Substitutions in an antibody Fv against an EndoU-like nuclease domain

The target was a Phage-Barnase-EndoU-ColicinE5/D-RelE like nuclease 3 domain-containing protein from Alphaproteobacteria, possibly just one domain of it. All structures and binding effects here were computed, not measured.

Target sequence: MKNKRKSFRIGPLPAALINRALDTELEVADVWVSKACHQHIADDHPDDYPLIMANLIDILRSPTYAGQDARHGGAFYLVKRVEPGVQNRDFALVVIALEVSQHGTYNVRTAYTIKQQDVDSRRLNGALKVLF

Starting design: VH: EVQLQESGPSLVKPSQTLSLTCSVTGDDIETDYWSWIRKFPGNKLEYMGYIDPLGGIFYHPSLKSRISITRDTSKNQYYLQLNSVTTEDTATYYCASYLQLVWGAGTTVTVSS VL: DIVLTQSPATLSVTPGDSVSLSCRASQSVEQLLHWYQQKSHESPRLLIKYAKKRMSGIPSRFSGSGSGTDFTLSINSVETEDFGMYFCQQQQSLLLTFGGGTKLEIK

Computed backbone of the complex, before any changes:
């Protein structure tokens, strides 16, 4: 049993697509998953963790939806379908800080899976925008 | 800060397997994607593939049937195997960080009888 | 595959000249275009990341411009250490592709 998680980089954020959908002014930069964030996802979402990690690169490079809402102040989130899901949670949601860190990367805050109804509800209330 | 160094044979016979090692210092190989790239005589560069921070793999479609990229996290090394080589695989082979865009010095491999 | 076409193939210049090197992509790579310098028997050296971001330690005489399909590397007042090969690389696709290079040589 290995309980030490390592930090790692993910490829550049698709800033142009996100800016168009969310009316933000993100610069192009890589995404960072800190040791603490990596461990947080593993601890708080243990059933989701393997699925999230297997898809994290794809979610960050080619997400389907982006959003902001009060639950994620100072952040935005990216959403993509992942299959097979866990307990009817067929989408992954990744929360990313809006501001680039002093190291020149966007920091992931957390990631977890959500259900289709959570996606549908956010689409209906305008919190979740399509990126393509 | 990150440094990469290729090692392996400089001469391989046709139909054999080319095997190379990349030793990474100054960074943990679990923090980035680690690539193999080759430069043919005539200066054409070809991206061969990567291994990702979680051990996932991407290969150039034309090499998919005969390439393997693996790693040993305890040694901080990753590896290239290219099966069934021909003289057209003669090239300088580089290891590189996919995101940091840092390259090794390269190692020239000649495929010849 | 995204094809990167560099021009000219060779530039012969005198130190002190200013030059521009072109890289054109067959389809949009947005800003995910990088520039390298490679001298004989050395590893490639990253000069410019994401079309315009000059890397730490790279002299200010180097600059990058462009987005989409047309990109330029500019060197203002070439110095003797600048001679060598320059190539572009795109990162828009997972399958990275590279330009054919421009050789900058002393006249």
């Amino acid at each position: 049993m290995k309980n030490k998680r390592k930090s790692f980089r993910i490829g550049p954020l698709p800033a142009a697509l996100i800016n168009r959908a969310l009316d933000t002014e993100l610069e192009v930069a890589d995404v960072w998953v800190s040791k603490a964030c990596h461990q947080h996802i593993a601890d708080d979402h243990p059933d989701d963790y393997p699925l999230i990690m297997a898809n994290l690169i794809d979610i960050l490079r080619s997400p389907t939806y982006a959003g902001q809402d009060a639950r994620h102040g100072g952040a935005f989130y990216l959403v993509k379908r992942v299959e097979p899901g866990v307990q009817n949670r067929d989408f992954a949601l990744v929360v990313i800080a809006l501001e680039v860190s002093q190291h020149g990367t966007y920091n992931v805050r957390t990631a977890y899976t959500i259900k289709q109804q959570d996606v549908d509800s956010r689409r209906l209330n305008g919190a979740l925008k399509v990126l393509f | 800060e990150v440094q990469l160094q290729e090692s392996g044979p400089s001469l391989v016979k046709p139909s054999q397997t080319l095997s190379l090692t990349c030793s990474v210092t100054g960074d943990d190989i679990e923090t980035d994607y680690w690539s193999w790239i080759r430069k043919f005589p005539g200066n054409k560069l070809e991206y061969m593939g990567y291994i990702d921070p979680l051990g996932g793999i991407f290969y150039h479609p034309s090499l998919k049937s005969r390439i393997s990229i693996t790693r040993d996290t305890s040694k901080n090394q990753y590896y290239l195997q290219l099966n069934s080589v021909t003289t057209e695989d003669t090239a300088t082979y580089y290891c590189a960080s996919y995101l940091q865009l840092v390259w090794g010095a390269g190692t020239t491999v000649t495929v010849s009888s | 595959d995204i094809v990167l076409t560099q021009s000219p193939a060779t530039l012969s210049v005198t130190p002190g000249d200013s030059v521009s090197l072109s890289c054109r992509a067959s389809q949009s790579v947005e800003q995910l275009l990088h520039w390298y310098q490679q001298k004989s028997h050395e590893s490639p050296r990253l000069l410019i990341k994401y079309a315009k971001k000059r890397m730490s330690g790279i002299p200010s005489r180097f600059s990058g411009s462009g987005s989409g399909t047309d990109f330029t590397l500019s060197i203002n007042s070439v110095e003797t250490e600048d001679f060598g090969m320059y190539f572009c690389q795109q990162q828009q696709s997972l399958l990275l592709t590279f330009g054919g290079g421009t050789k900058l040589e002393i006249k």

Residues are numbered sequentially along each chain. In the starting model, the heavy-chain loops lay along the target strand from Phe8 to Pro12 and against the helical residues Met53, Ile57 and Arg61. Heavy-chain Asp27 formed a salt bridge with target Arg9, as did Asp28 and Glu30 with target Lys6. The light chain covered target Pro12, Val28 and Asp30 and also reached Arg61. Each step modified the incumbent, the best design so far, and was compared with it.

Step 1. With heavy-chain Thr31 to Ser and Asp52 to Asn, predicted affinity decreased sharply. Thr31 had made a backbone-to-backbone hydrogen bond with target Arg9, and Asp52 had rested against target Ile57. The variant could not be placed reliably, so the cost of losing threonine's methyl group could not be separated from that of neutralizing the aspartate.

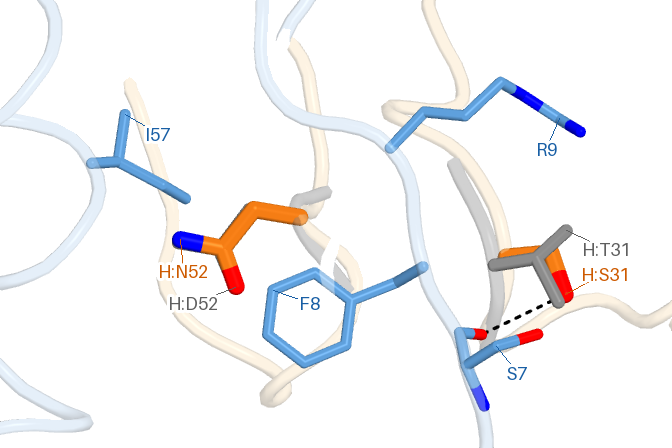
Heavy-chain Thr31 to Ser and Asp52 to Asn near target Phe8, Arg9 and Ile57, with old side chains gray, new ones orange and target residues blue. Here and below, any dashes link polar atoms that lie close in one sampled model; the text follows the consensus of the predictions, so the two can differ.

Step 2. Heavy-chain Tyr33 to Lys with light-chain Leu94 to Glu appeared to leave modelled affinity lower. Lys33 still lay against target Ile57 but brought a positive charge near target Arg61, a likely repulsion. Glu94 only grazed Arg61, which the leucine had leaned on. Heavy-chain Tyr98 lost its hydrogen bond to Arg61, while light-chain Lys53 gained one to the backbone of target Val28.

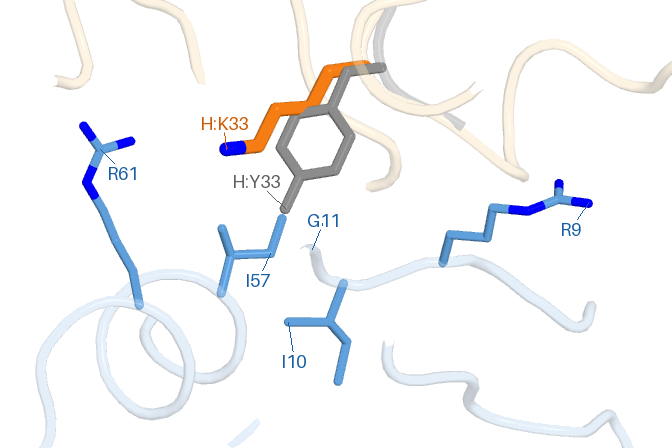
Heavy-chain Tyr33 to Lys beside target Ile57 and Arg61.

Step 3. On changing light-chain Tyr50 to Met, predicted binding deteriorated greatly. In CDR-L2, the tyrosine had covered target Pro12 and Val28 and hydrogen-bonded to target Asp30. Methionine has neither a flat ring nor a hydroxyl, which may be why no dependable pose emerged.

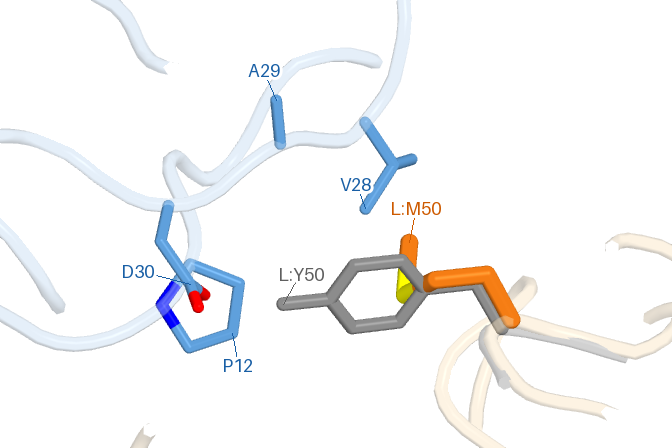
Light-chain Tyr50 to Met, laid onto the incumbent's pose, near target Pro12, Val28 and Asp30.

Step 4. The variant with heavy-chain Glu30 to Pro and Leu54 to Phe was expected to bind far worse. Proline removed a salt-bridge partner for target Lys6, and phenylalanine added bulk where leucine had met target Met53. The binding mode was unresolved, and either substitution could have been responsible.

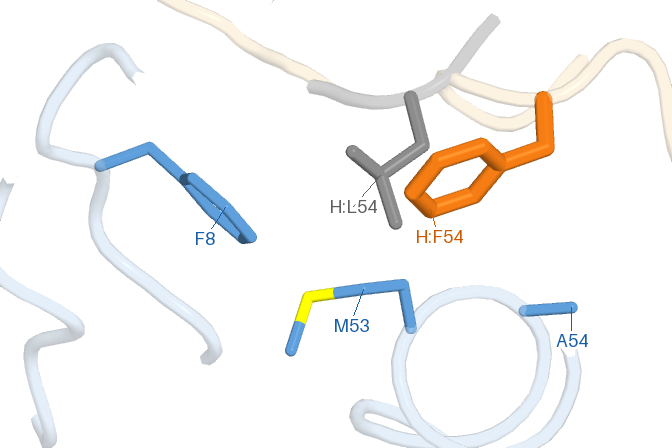
Heavy-chain Leu54 to Phe near target Phe8, Met53 and Ala54.

Step 5. Heavy-chain Tyr98 to Trp gave a large loss of predicted affinity. This CDR-H3 tyrosine had hydrogen-bonded to target Arg61. Tryptophan is bulkier and lacks the hydroxyl, but without a trustworthy pose, crowding and lost bonding both remained possible causes.

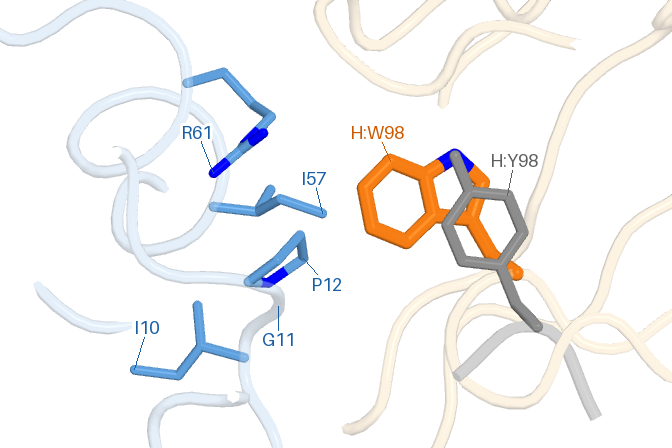
Heavy-chain Tyr98 to Trp near target Pro12, Ile57 and Arg61.

Step 6. For heavy-chain Tyr33 to Met, computed affinity decreased. The CDR-H1 tyrosine had sat against target Ile57, and the variant's placement was uncertain. Since methionine is uncharged, repulsion alone could not explain the losses at this position; the ring or its hydroxyl probably mattered.

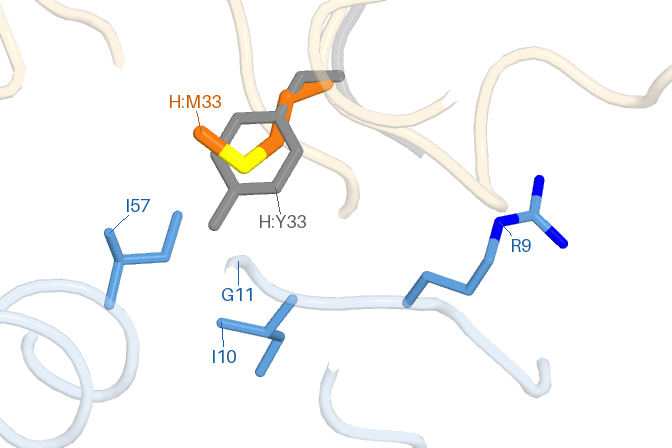
Heavy-chain Tyr33 to Met near target Ile10 and Ile57.

Step 7. Heavy-chain Glu30 to Asp seemed to leave predicted affinity much lower. Glutamate had lain along target Lys6 and paired with its charge. Aspartate keeps the charge but is one methylene shorter, so reach may have mattered. The model settled on no clear pose, and the contacts did not explain so large an effect.

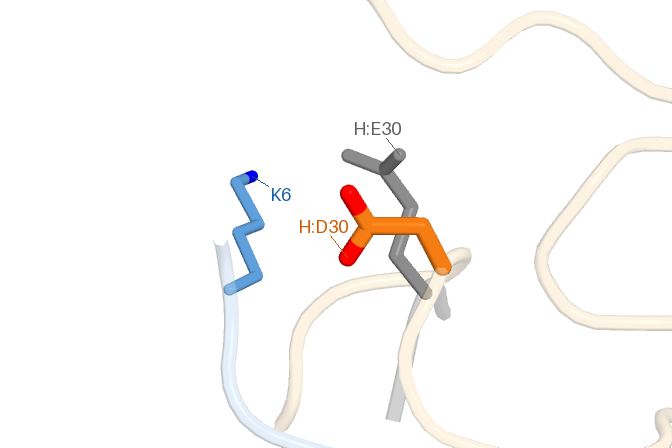
Heavy-chain Glu30 to Asp, laid onto the incumbent's pose, beside target Lys6.

Step 8. With heavy-chain Leu54 to Lys, modelled binding deteriorated. This CDR-H2 leucine had made a nonpolar contact with target Met53. The variant's pose was unreliable, but taken with step 4, the result suggested that a medium-sized aliphatic side chain suited the spot better than a charged or aromatic one.

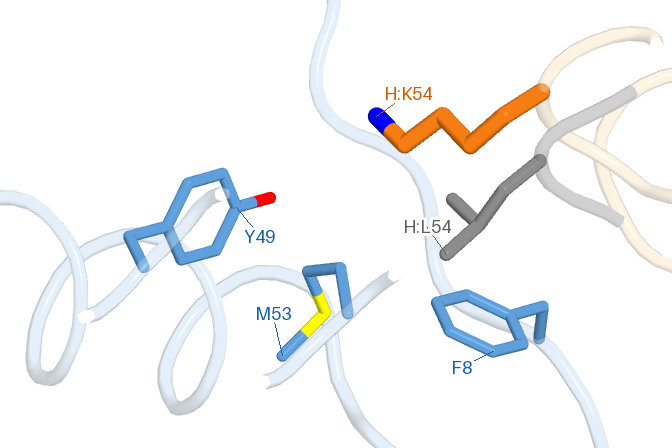
Heavy-chain Leu54 to Lys near target Phe8, Tyr49 and Met53.

Step 9. The heavy-chain Pro53 to Glu variant was predicted to bind far worse. Proline, also in CDR-H2, had rested on the ring of target Phe8. No convincing complex emerged, plausibly because a carboxylate is costly to bury against a hydrophobic surface.

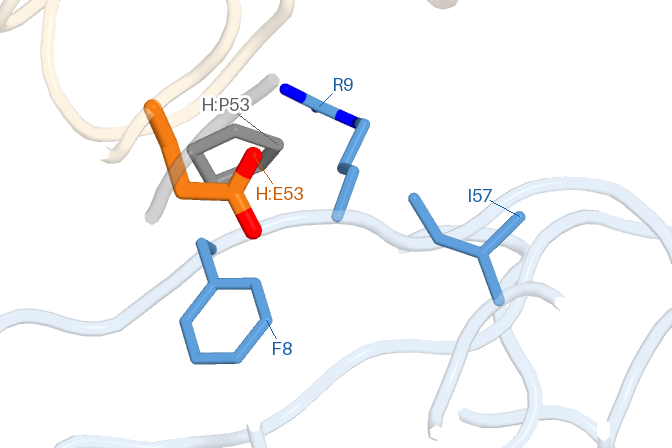
Heavy-chain Pro53 to Glu near target Phe8, Arg9 and Ile57.

Step 10. Heavy-chain Tyr33 to Val with light-chain Tyr50 to Phe gave a loss of predicted affinity. Valine offered much less surface to target Ile57. Phenylalanine kept a ring for target Pro12 and Val28 but could not hydrogen-bond to Asp30. The pose was uncertain, and neither effect was isolated.

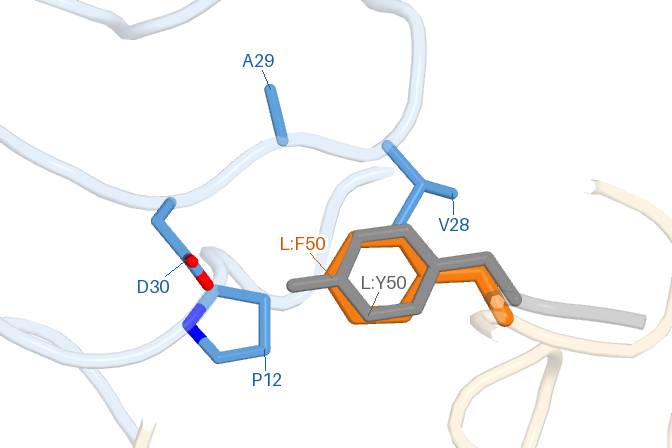
Light-chain Tyr50 to Phe near target Pro12, Val28 and Asp30.

Step 11. After light-chain Leu32 to Gly, expected affinity decreased steeply. The CDR-L1 leucine had pressed against target Pro12. Glycine removes that nonpolar surface and may loosen the loop, either of which could explain the lack of a well-defined pose.

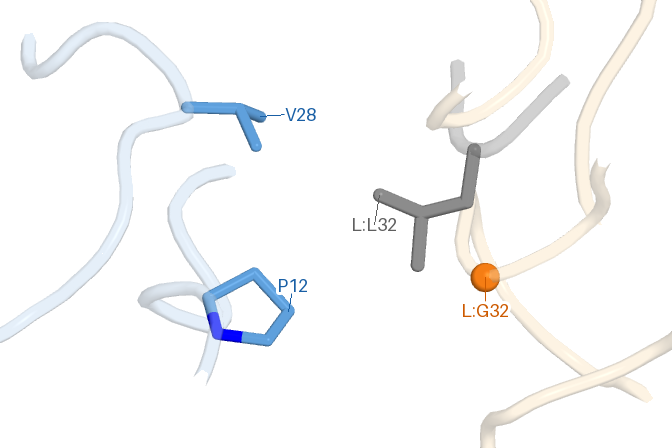
Light-chain Leu32 to Gly near target Pro12 and Val28.

Step 12. Heavy-chain Tyr33 to Leu with Gln100 to Lys appeared to leave computed affinity far lower. The ring beside target Ile57 was again removed, and a positive charge replaced the glutamine that had lain against target Arg9. Both were plausible liabilities, though the variant could not be positioned well enough to tell.

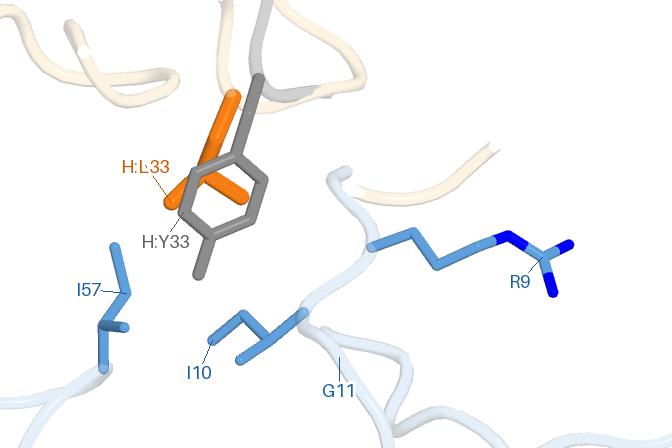
Heavy-chain Tyr33 to Leu near target Arg9, Ile10 and Ile57.

Step 13. With heavy-chain Thr31 to Ser and light-chain Leu96 to Pro, predicted binding improved, and this variant became the incumbent. Ser31 kept the backbone hydrogen bond to target Arg9. Position 96, in CDR-L3, had no stable target contact before or after, so any effect was presumably indirect.

Heavy-chain Tyr33 gained a hydrogen bond to the backbone of target Ile10, while heavy-chain Leu99 lost contact with that residue. Light-chain Tyr50 spread onto target Ala29 and Asp30. Neither substitution could be credited alone, but the result cast suspicion on Asn52 in step 1.

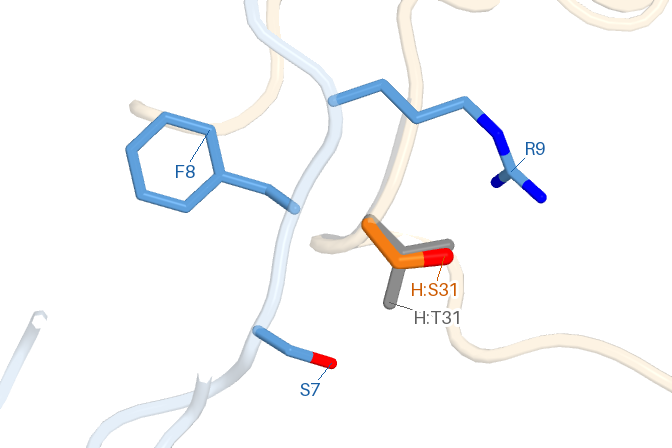
Heavy-chain Thr31 to Ser beside target Ser7, Phe8 and Arg9.

Step 14. The variant with heavy-chain Ser31 to Ile and light-chain Tyr50 to Ile was modelled to bind much worse, and it had no dependable pose. Isoleucine added bulk where Ser31 met the backbone of target Arg9. At position 50, it gave up the ring covering target Pro12, Val28 and Ala29 and the hydrogen bond to Asp30. Earlier losses there made Tyr50 a likely, though unproven, cause.

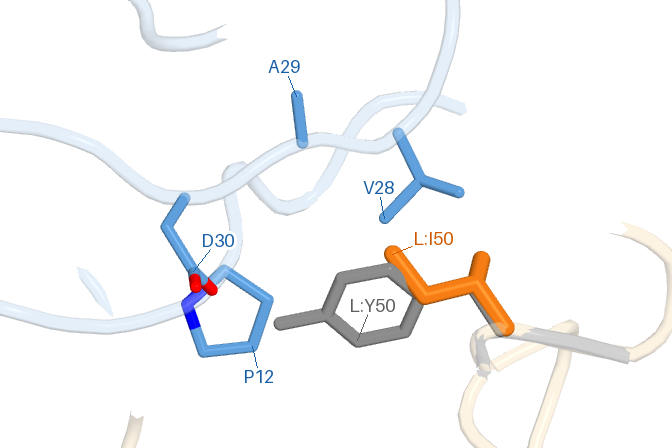
Light-chain Tyr50 to Ile, laid onto the incumbent's pose, near target Pro12, Val28, Ala29 and Asp30.

Step 15. Heavy-chain Leu99 to Phe with Gln100 to Ser gave a predicted affinity loss. Phe99 kept leucine's contacts with target Arg9 and Gly11 and added Ile10, Pro12 and Ile57, which light-chain Leu94 now also touched. Ser100, however, scarcely reached Arg9. Heavy-chain Asp27 lost its salt bridge to Arg9, and light-chain Lys49 came near that like charge. Heavy-chain Tyr33 lost both its hydrogen bond and its packing with target Ile10. The wider nonpolar contact apparently did not repay these losses along the strand.

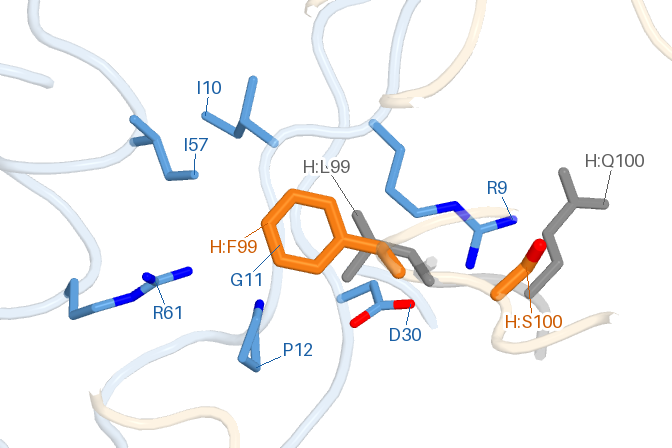
Heavy-chain Leu99 to Phe and Gln100 to Ser near target Arg9, Ile10, Gly11, Pro12 and Ile57.

Step 16. With heavy-chain Pro53 to Leu, predicted affinity increased, and the substitution was kept. Leucine retained proline's contact with target Phe8 and also reached Ile57. Heavy-chain Ser31 now touched Phe8, and heavy-chain Leu54 settled against target Ala54 and Ile57. Set against the glutamate of step 9, this suggested that the space between strand and helix favored a longer side chain, provided it was hydrophobic.

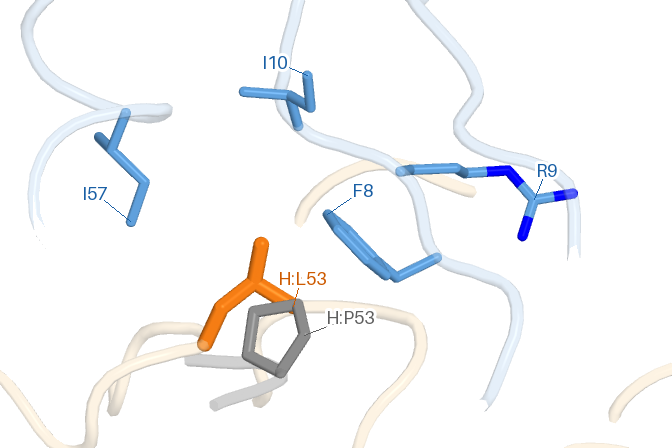
Heavy-chain Pro53 to Leu near target Phe8 and Ile57.

The best design was that of step 16, carrying heavy-chain Thr31 to Ser and Pro53 to Leu and light-chain Leu96 to Pro. It was predicted to bind far better than the start, with a confidently modelled interface.

Final design: VH: EVQLQESGPSLVKPSQTLSLTCSVTGDDIESDYWSWIRKFPGNKLEYMGYIDLLGGIFYHPSLKSRISITRDTSKNQYYLQLNSVTTEDTATYYCASYLQLVWGAGTTVTVSS VL: DIVLTQSPATLSVTPGDSVSLSCRASQSVEQLLHWYQQKSHESPRLLIKYAKKRMSGIPSRFSGSGSGTDFTLSINSVETEDFGMYFCQQQQSLLPTFGGGTKLEIK

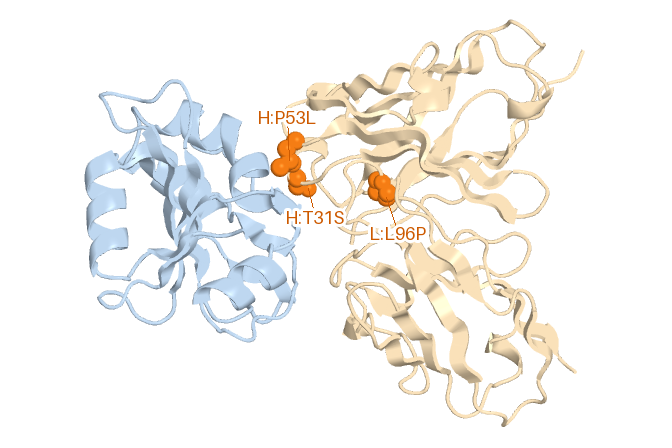
The final complex, with the target pale blue, the binder pale orange and the side chains that differ from the start as orange spheres.

Overall, the predictions favored a binder that hydrogen-bonded to the backbone of target Arg9 and Ile10, through a small residue at heavy-chain 31 and tyrosine at heavy-chain 33. Leucines at heavy-chain 53 and 54 suited the hydrophobic patch of target Phe8, Ala54 and Ile57. Heavy-chain Asp27 and Asp28 complemented target Arg9 and Lys6, with heavy-chain Leu99 and Gln100 lying against Arg9. On the light chain, the models favored Leu32 on target Pro12 and Tyr50 across Pro12, Val28, Ala29 and Asp30, with Lys49 pairing with Asp30.

The predictions disfavored replacing heavy-chain Tyr33 or light-chain Tyr50, putting charges on the hydrophobic patch, and bringing lysines near target Arg9 or Arg61. Heavy-chain Glu30 and Tyr98 also seemed best left alone, although their starting contacts were not evident in the final model.